# A helical minibinder for a winged helix-turn-helix protein

The surface this binder covers is mostly helical, with hydrophobic side chains bordered by polar residues and loops. It belongs to a winged helix-turn-helix domain-containing protein from Candidatus Borkfalkia, and the sequence shown may be just one domain. All structures and outcomes here are computed, not measured, so real binding may differ.

Target: MNECMEAKREIAEKFMPCAKAIAALGNEARMRIVLALLHAPERGLRVGAVAERVHMSRSSATHHLAILKEAGLVSVLKEGTKNFYYMDADPELWGRLAALFSEISETVLRADEEGYPFGTCAAAEKEQKV

Starting binder: MSLDDLTPEEVALLADYADAKRDAADAMIEYSRGDGREDLLDAFEDLSEANRRGQPLFSRVFLN

Here is the predicted structure of the unmutated complex.
Amino acid sequence: MNECMEAKREIAEKFMPCAKAIAALGNEARMRIVLALLHAPERGLRVGAVAERVHMSRSSATHHLAILKEAGLVSVLKEGTKNFYYMDADPELWGRLAALFSEISETVLRADEEGYPFGTCAAAEKEQKV
Amino acid sequence: MSLDDLTPEEVALLADYADAKRDAADAMIEYSRGDGREDLLDAFEDLSEANRRGQPLFSRVFLN
């Protein structure tokens, strides 16, 4: 009946725990850093190497790495005085992201199946009129 | 919410965006199990492209 409204509500609730990760991944400079870290040796990269590979200042790279770290996407391996940043494959965080975006995809595709022009909520109203 | 106003093209774009993020997240999980570095790199390259194409629409629909 109000499946569109319920899907929107459920997505919003699952979104909140993921908000930092979504925001962190929605920035083009940070995506370049993510790609650089994924192409790097498994132990990761120091800030200077990140800055060089993605062609930004060290201060900008430090800023973006901090955002990625706060979001739980990047972690630091300390070896002596050296800090190596790497992509953190925490299955709990990435699992929440996978579940959220799977639900978003299903919701969007269900809207398409039920009617043109995209009124998922409008299509639900049509179902009410039996 | 603005799901009601999406064109067929916008629906496809938003679905592709969501699929790319799901796929990248799944690839990270598989990588944590010791598998699929090549698939991980491919998934994040796809995600980077999907972000460029779909982030404005995603923001309008789900962040506004």

The binder has 64 residues and two helices. Each trial mutates the baseline, the best design so far.

## Trial 1: tyrosine in place of Val11 and Met28

Binder Val11 touches target Val108, Asp112 and Phe118, while Met28 meets target Met87, Ala89 and Trp94. What do aromatic rings do here?

Prediction: Binding is essentially unchanged, and the baseline stays. Both tyrosines hydrogen-bond to the target backbone, but binder Ser32 and Arg37 lose contacts, perhaps cancelling the gain.

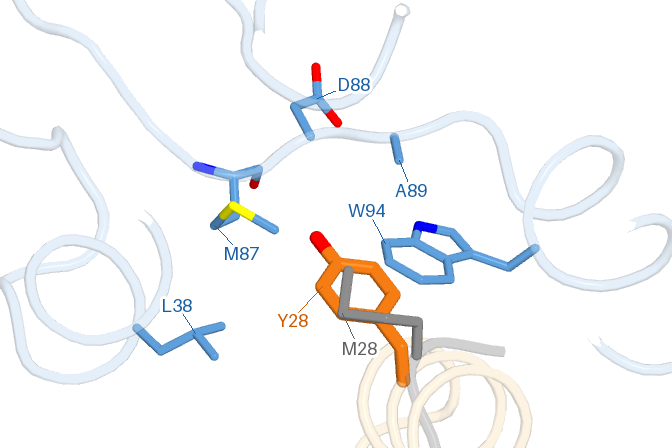
Tyrosine in place of Met28, near target Met87, Ala89 and Trp94, with the old side chain gray, the new orange and target residues blue. Dashes in these pictures mark polar contacts in a single prediction; the text counts only contacts that most of the models share.

## Trial 2: methionine in place of Ala18 and Phe58

Binder Ala18 sits against target Phe101, Ile104 and Ser105, and Phe58 against target Phe15 and Phe101. How do flexible hydrophobic chains compare?

Prediction: The variant ranks about level and is not kept. Both positions lose target Phe101, while Met58 reaches target Ile22. The methionines may simply trade one hydrophobic contact for another.

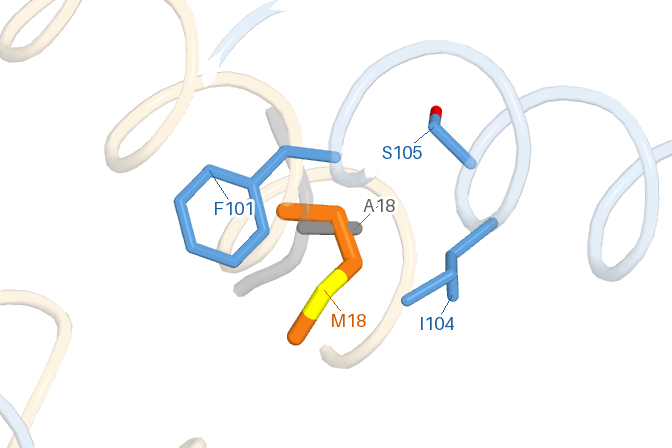
Methionine in place of Ala18, beside target Phe101, Ile104 and Ser105.

## Trial 3: serine in place of Asp4, glutamine in place of Ala18, methionine in place of Ile29

Binder Asp4 hydrogen-bonds to the target's Cys121 backbone, Ala18 faces target Phe101, Ile104 and Ser105, and Ile29 touches target Trp94. What follows?

Prediction: Computed binding goes down. Ser4 loses the hydrogen bond, and Gln18 keeps only target Ile104, although Met29 adds target Gly95. A long polar group may fit poorly at 18, but its effect is not isolated.

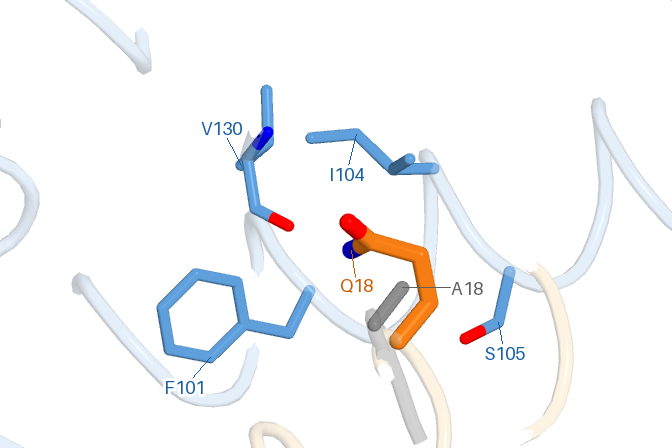
Glutamine in place of Ala18, with target Phe101, Ile104 and Ser105.

## Trial 4: glutamine in place of Leu6, serine in place of Glu45, methionine in place of Phe58

Binder Leu6 grazes target Pro117 and Phe118, Glu45 rests on target Leu35, and Phe58 on target Phe15 and Phe101. How does this combination fare?

Prediction: It ranks far lower. Gln6 hydrogen-bonds to the target's Phe118 backbone, but Ser45 hardly reaches target Leu35 and Met58 shifts to target Ile104. Since Met58 was tolerated in trial 2, its companions or the combination may be responsible.

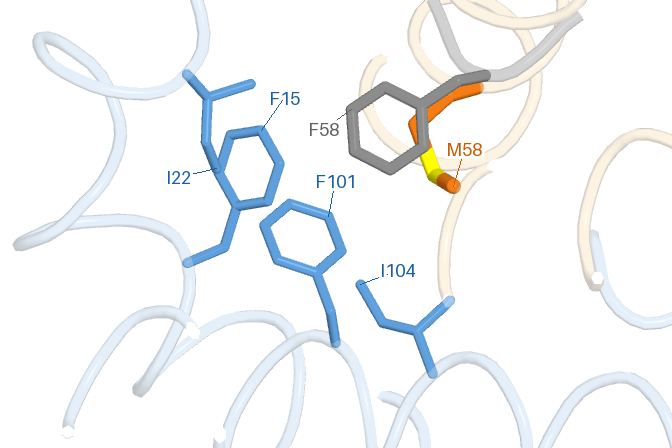
Methionine in place of Phe58, among target Phe15, Ile22, Phe101 and Ile104.

## Trial 5: phenylalanine in place of Leu40, leucine in place of Gln55

In the binder's second helix, Leu40 contacts target Leu38 and Gln55 brushes target Gly26. What does more hydrophobic bulk do?

Prediction: The variant is predicted to bind much worse, and no reliable complex emerges. Crowding by the ring or loss of the polar glutamine could matter, but there are no contacts to judge by.

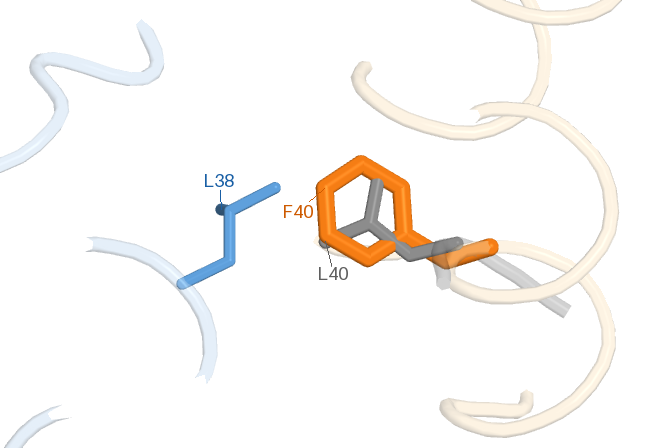
Phenylalanine in place of Leu40, near target Leu38.

## Trial 6: proline in place of Ala18, tryptophan in place of Asp19

Within the binder's first helix, Ala18 touches target Phe101, Ile104 and Ser105, and Asp19 hydrogen-bonds to that serine. What happens when both change?

Prediction: Computed binding drops sharply. Both positions keep their partners and Trp19 adds target Ser102, yet binder Val11, Arg22 and Phe58 lose contacts. Proline lacks the backbone hydrogen a helix needs, so distortion is plausible.

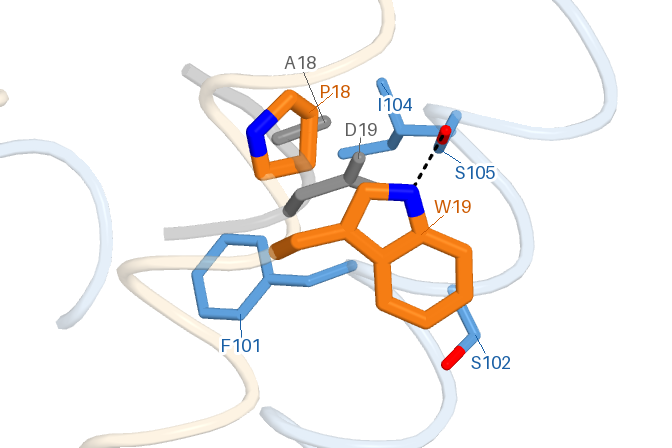
Proline in place of Ala18 and tryptophan in place of Asp19, beside target Phe101, Ser102, Ile104 and Ser105.

## Trial 7: phenylalanine in place of Thr7, proline in place of Leu14

Binder Thr7, in a loop, has no consistent partner, while helical Leu14 lies against target Val108. How does the pair perform?

Prediction: It ranks far lower, and its placement is uncertain. Proline may disrupt the first helix, and losing Thr7 could remove a cap at that helix's start.

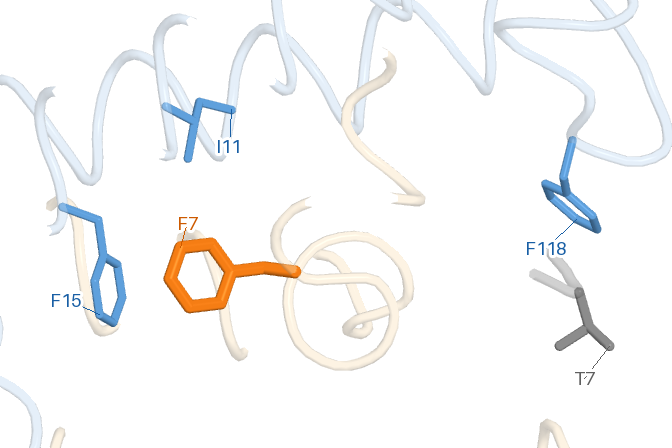
Phenylalanine in place of Thr7, overlaid on the baseline's pose near target Ile11, Phe15 and Phe118.

## Trial 8: leucine in place of Thr7 and Met28

Binder Thr7 makes no lasting target contact, whereas Met28 spans target Met87, Ala89 and Trp94. What does leucine change?

Prediction: The mutations are expected to reduce affinity. Leu7 finds no partner, Leu28 keeps only target Trp94, and binder Ser32 leaves target Ala89. Branched leucine may lack the reach of methionine or tyrosine.

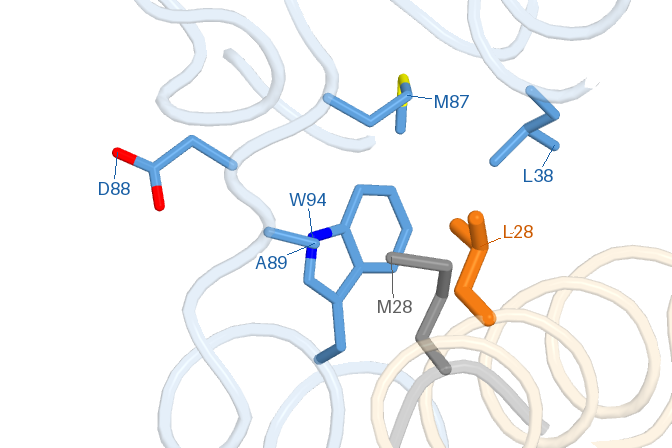
Leucine in place of Met28, near target Met87, Ala89 and Trp94.

## Trial 9: histidine in place of Asp5, glutamate in place of Asp19, tyrosine in place of Arg37

Binder Asp5 has no regular partner, Asp19 hydrogen-bonds to target Ser105, and Arg37 to the backbone of target Leu38, His39 and Ala40. What is the net effect?

Prediction: Computed binding goes up, and all three mutations enter the baseline. Tyr37 keeps the bond to target Leu38 and rests on target Pro41, while His5 stays free and Glu19 only skims target Ser105. Aromatic packing against proline is a plausible, unisolated cause.

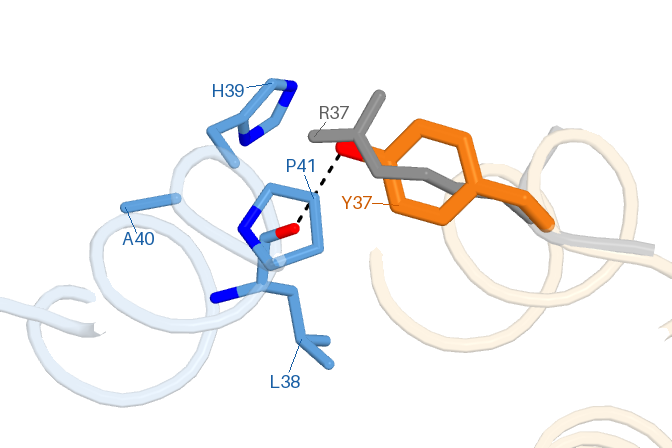
Tyrosine in place of Arg37, beside target Leu38, His39, Ala40 and Pro41.

## Trial 10: arginine in place of Glu19, alanine in place of Phe44, leucine in place of Phe58

Binder Glu19 skims target Ser105. Phe44 meets target Val34, Leu38 and Trp94, and Phe58 meets target Phe15, Ile22 and Phe101. How do the replacements rank?

Prediction: They rank far lower, without a dependable binding arrangement. Removing both rings probably leaves hydrophobic space unfilled, especially at 44, though the charge reversal may contribute.

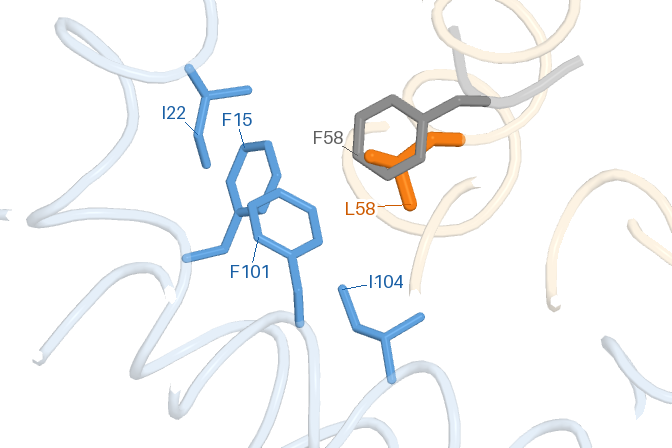
Leucine in place of Phe58, among target Phe15, Ile22, Phe101 and Ile104.

## Trial 11: phenylalanine in place of Leu6 and Ala25, tyrosine in place of Arg22

Binder Leu6 grazes target Pro117, Arg22 lies along target Ala98, Phe101 and Ser102, and Ala25 faces target Trp94, Leu97 and Ala98. What do added rings bring?

Prediction: Predicted binding is greatly reduced. Phe6 reaches target Phe118, Tyr22 keeps arginine's partners, and Phe25 adds target Leu25 and Phe101. However, binder Met1 and Ala18 lose contacts, suggesting that the bulk displaces the binder.

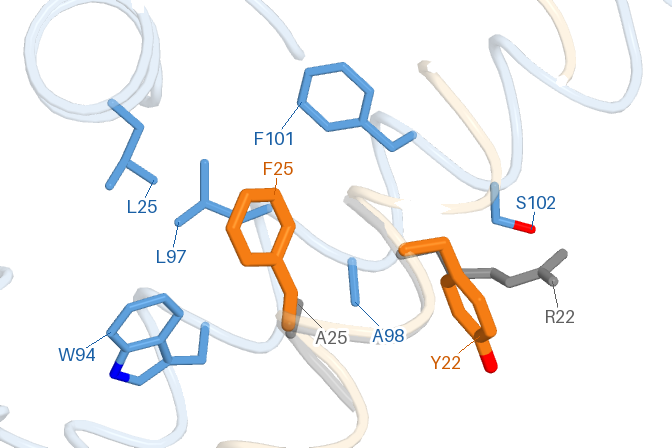
Phenylalanine in place of Ala25 and tyrosine in place of Arg22, near target Trp94, Leu97, Ala98 and Phe101.

## Trial 12: tryptophan in place of Ala25, lysine in place of Arg52

Binder Ala25 touches target Trp94, Leu97 and Ala98, and Arg52 forms a salt bridge with target Glu28. Where does this pair rank?

Prediction: It falls far below the baseline. Lys52 loses the salt bridge. Trp25 reaches target Leu25 and Leu73, but binder Tyr17, Met28 and Phe44 shed contacts. As in trial 11, a ring at 25 may crowd the interface.

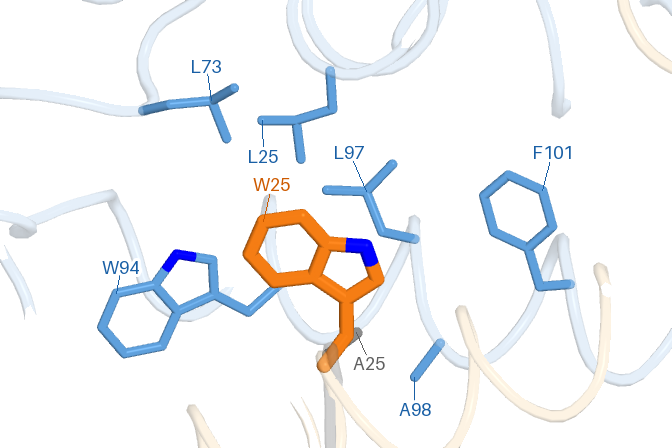
Tryptophan in place of Ala25, among target Leu25, Leu73, Trp94 and Leu97.

## Trial 13: phenylalanine in place of Lys21, arginine in place of Asn51

Binder Lys21 leans on target Phe101, and Asn51 hydrogen-bonds to the target's Leu25 backbone. What comes of these exchanges?

Prediction: Predicted binding is improved, and both mutations join the baseline. Phe21 contacts target Leu25, Leu97 and Phe101, an oily patch that likely suits a ring better than a charge. Arg51 gives up the hydrogen bond but forms a salt bridge with target Glu28. Either or both could explain the gain.

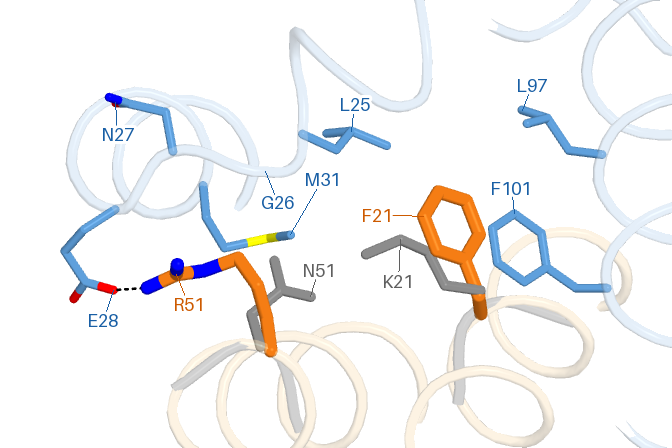
Arginine in place of Asn51 and phenylalanine in place of Lys21, with target Leu25, Glu28, Leu97 and Phe101.

## Trial 14: glutamate in place of Leu14, threonine in place of Ala18, leucine in place of Gln55

Binder Leu14 covers target Val108, Ala18 touches target Ile104 and Ser105, and Gln55 meets target Gly26. How does computed binding respond?

Prediction: It goes down steeply. Thr18 adds target Phe101 and Leu55 keeps target Gly26, but Glu14 loses its partner, and binder Val11 and Ala15 leave target Val108 and Leu109. A charge probably suits this hydrophobic stretch poorly, though Leu55 also appears in trial 5's decline.

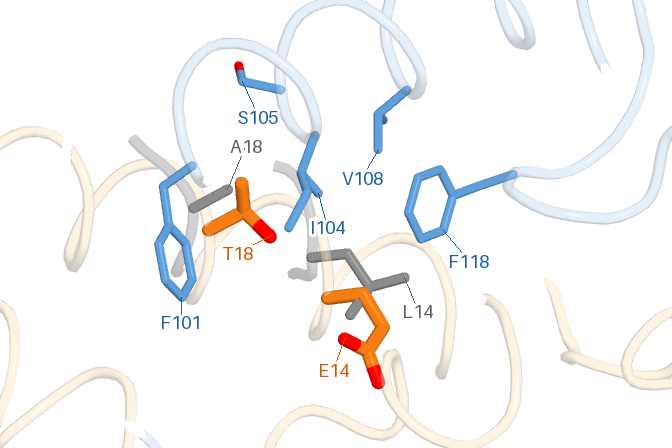
Threonine in place of Ala18 and glutamate in place of Leu14, near target Phe101, Ile104, Ser105 and Val108.

## Trial 15: serine in place of Asp4, valine in place of Ile29

Binder Asp4 now just brushes target Pro117, while Ile29 touches target Trp94. Does shortening them matter?

Prediction: The ranking hardly moves, and the baseline stays. Ser4 grazes target Thr120, and Val29 touches target Pro91 and Trp94, apparently preserving the hydrophobic fit.

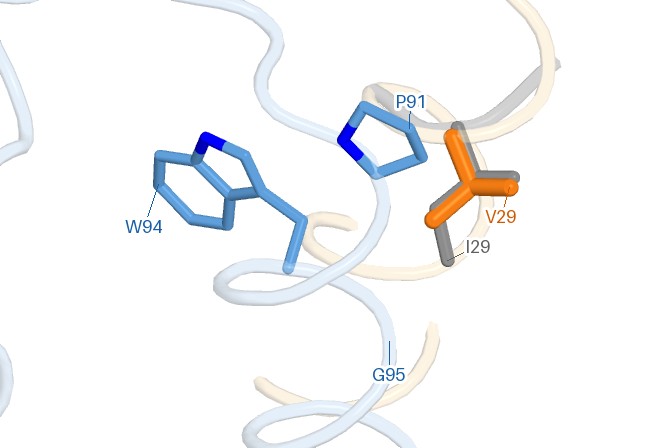
Valine in place of Ile29, beside target Pro91, Trp94 and Gly95.

## Trial 16: valine in place of Ile29, aspartate in place of Ser48

Binder Ile29 contacts target Trp94, and Ser48 contacts target Met31. What happens with this pairing?

Prediction: Computed binding is about the same, so neither mutation is kept. Val29 again adds target Pro91, and Asp48 adds target Leu35. The acid may remain exposed enough to be tolerated.

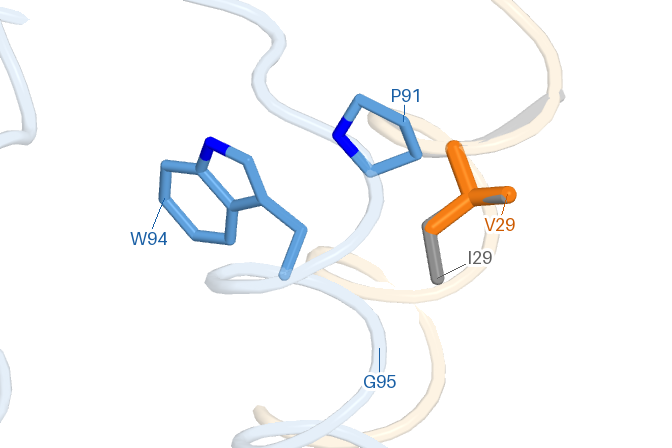
Valine in place of Ile29, with target Pro91, Trp94 and Gly95.

## What the predictions favor

The best design comes from trial 13 and carries His5, Glu19, Phe21, Tyr37 and Arg51. It ranks far higher than the start, with a confidently modelled interface.

Final binder: MSLDHLTPEEVALLADYAEAFRDAADAMIEYSRGDGYEDLLDAFEDLSEARRRGQPLFSRVFLN

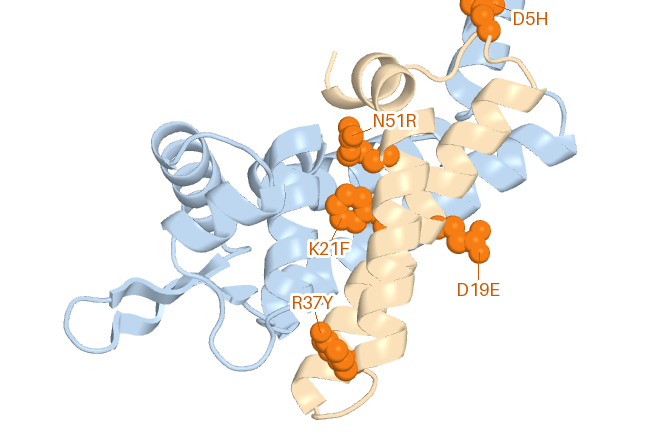
The whole final complex, with the target pale blue, the binder pale orange and side chains differing from the start as orange spheres.

Mutations always came in groups, so these preferences are inferences. The predictions favor a hydrophobic center: binder Phe21 against target Leu25, Leu97 and Phe101, Phe44 against target Val34, Leu38 and Trp94, and Phe58 against target Phe15, Ile22 and Phe101. Binder Leu14 covers target Val108, and a long side chain at 28 reaches target Met87. Around that center, they favor binder Tyr37 on target Pro41 and arginines at 51 and 52 facing target Glu28.

Alanine suits binder positions 18 and 25, although 18 tolerates methionine, and 29 accepts isoleucine or valine. The predictions disfavor prolines within the first helix, rings at 25, a charge at 14, leucine at 55 and stripping the aromatic side chains from 44 and 58 together.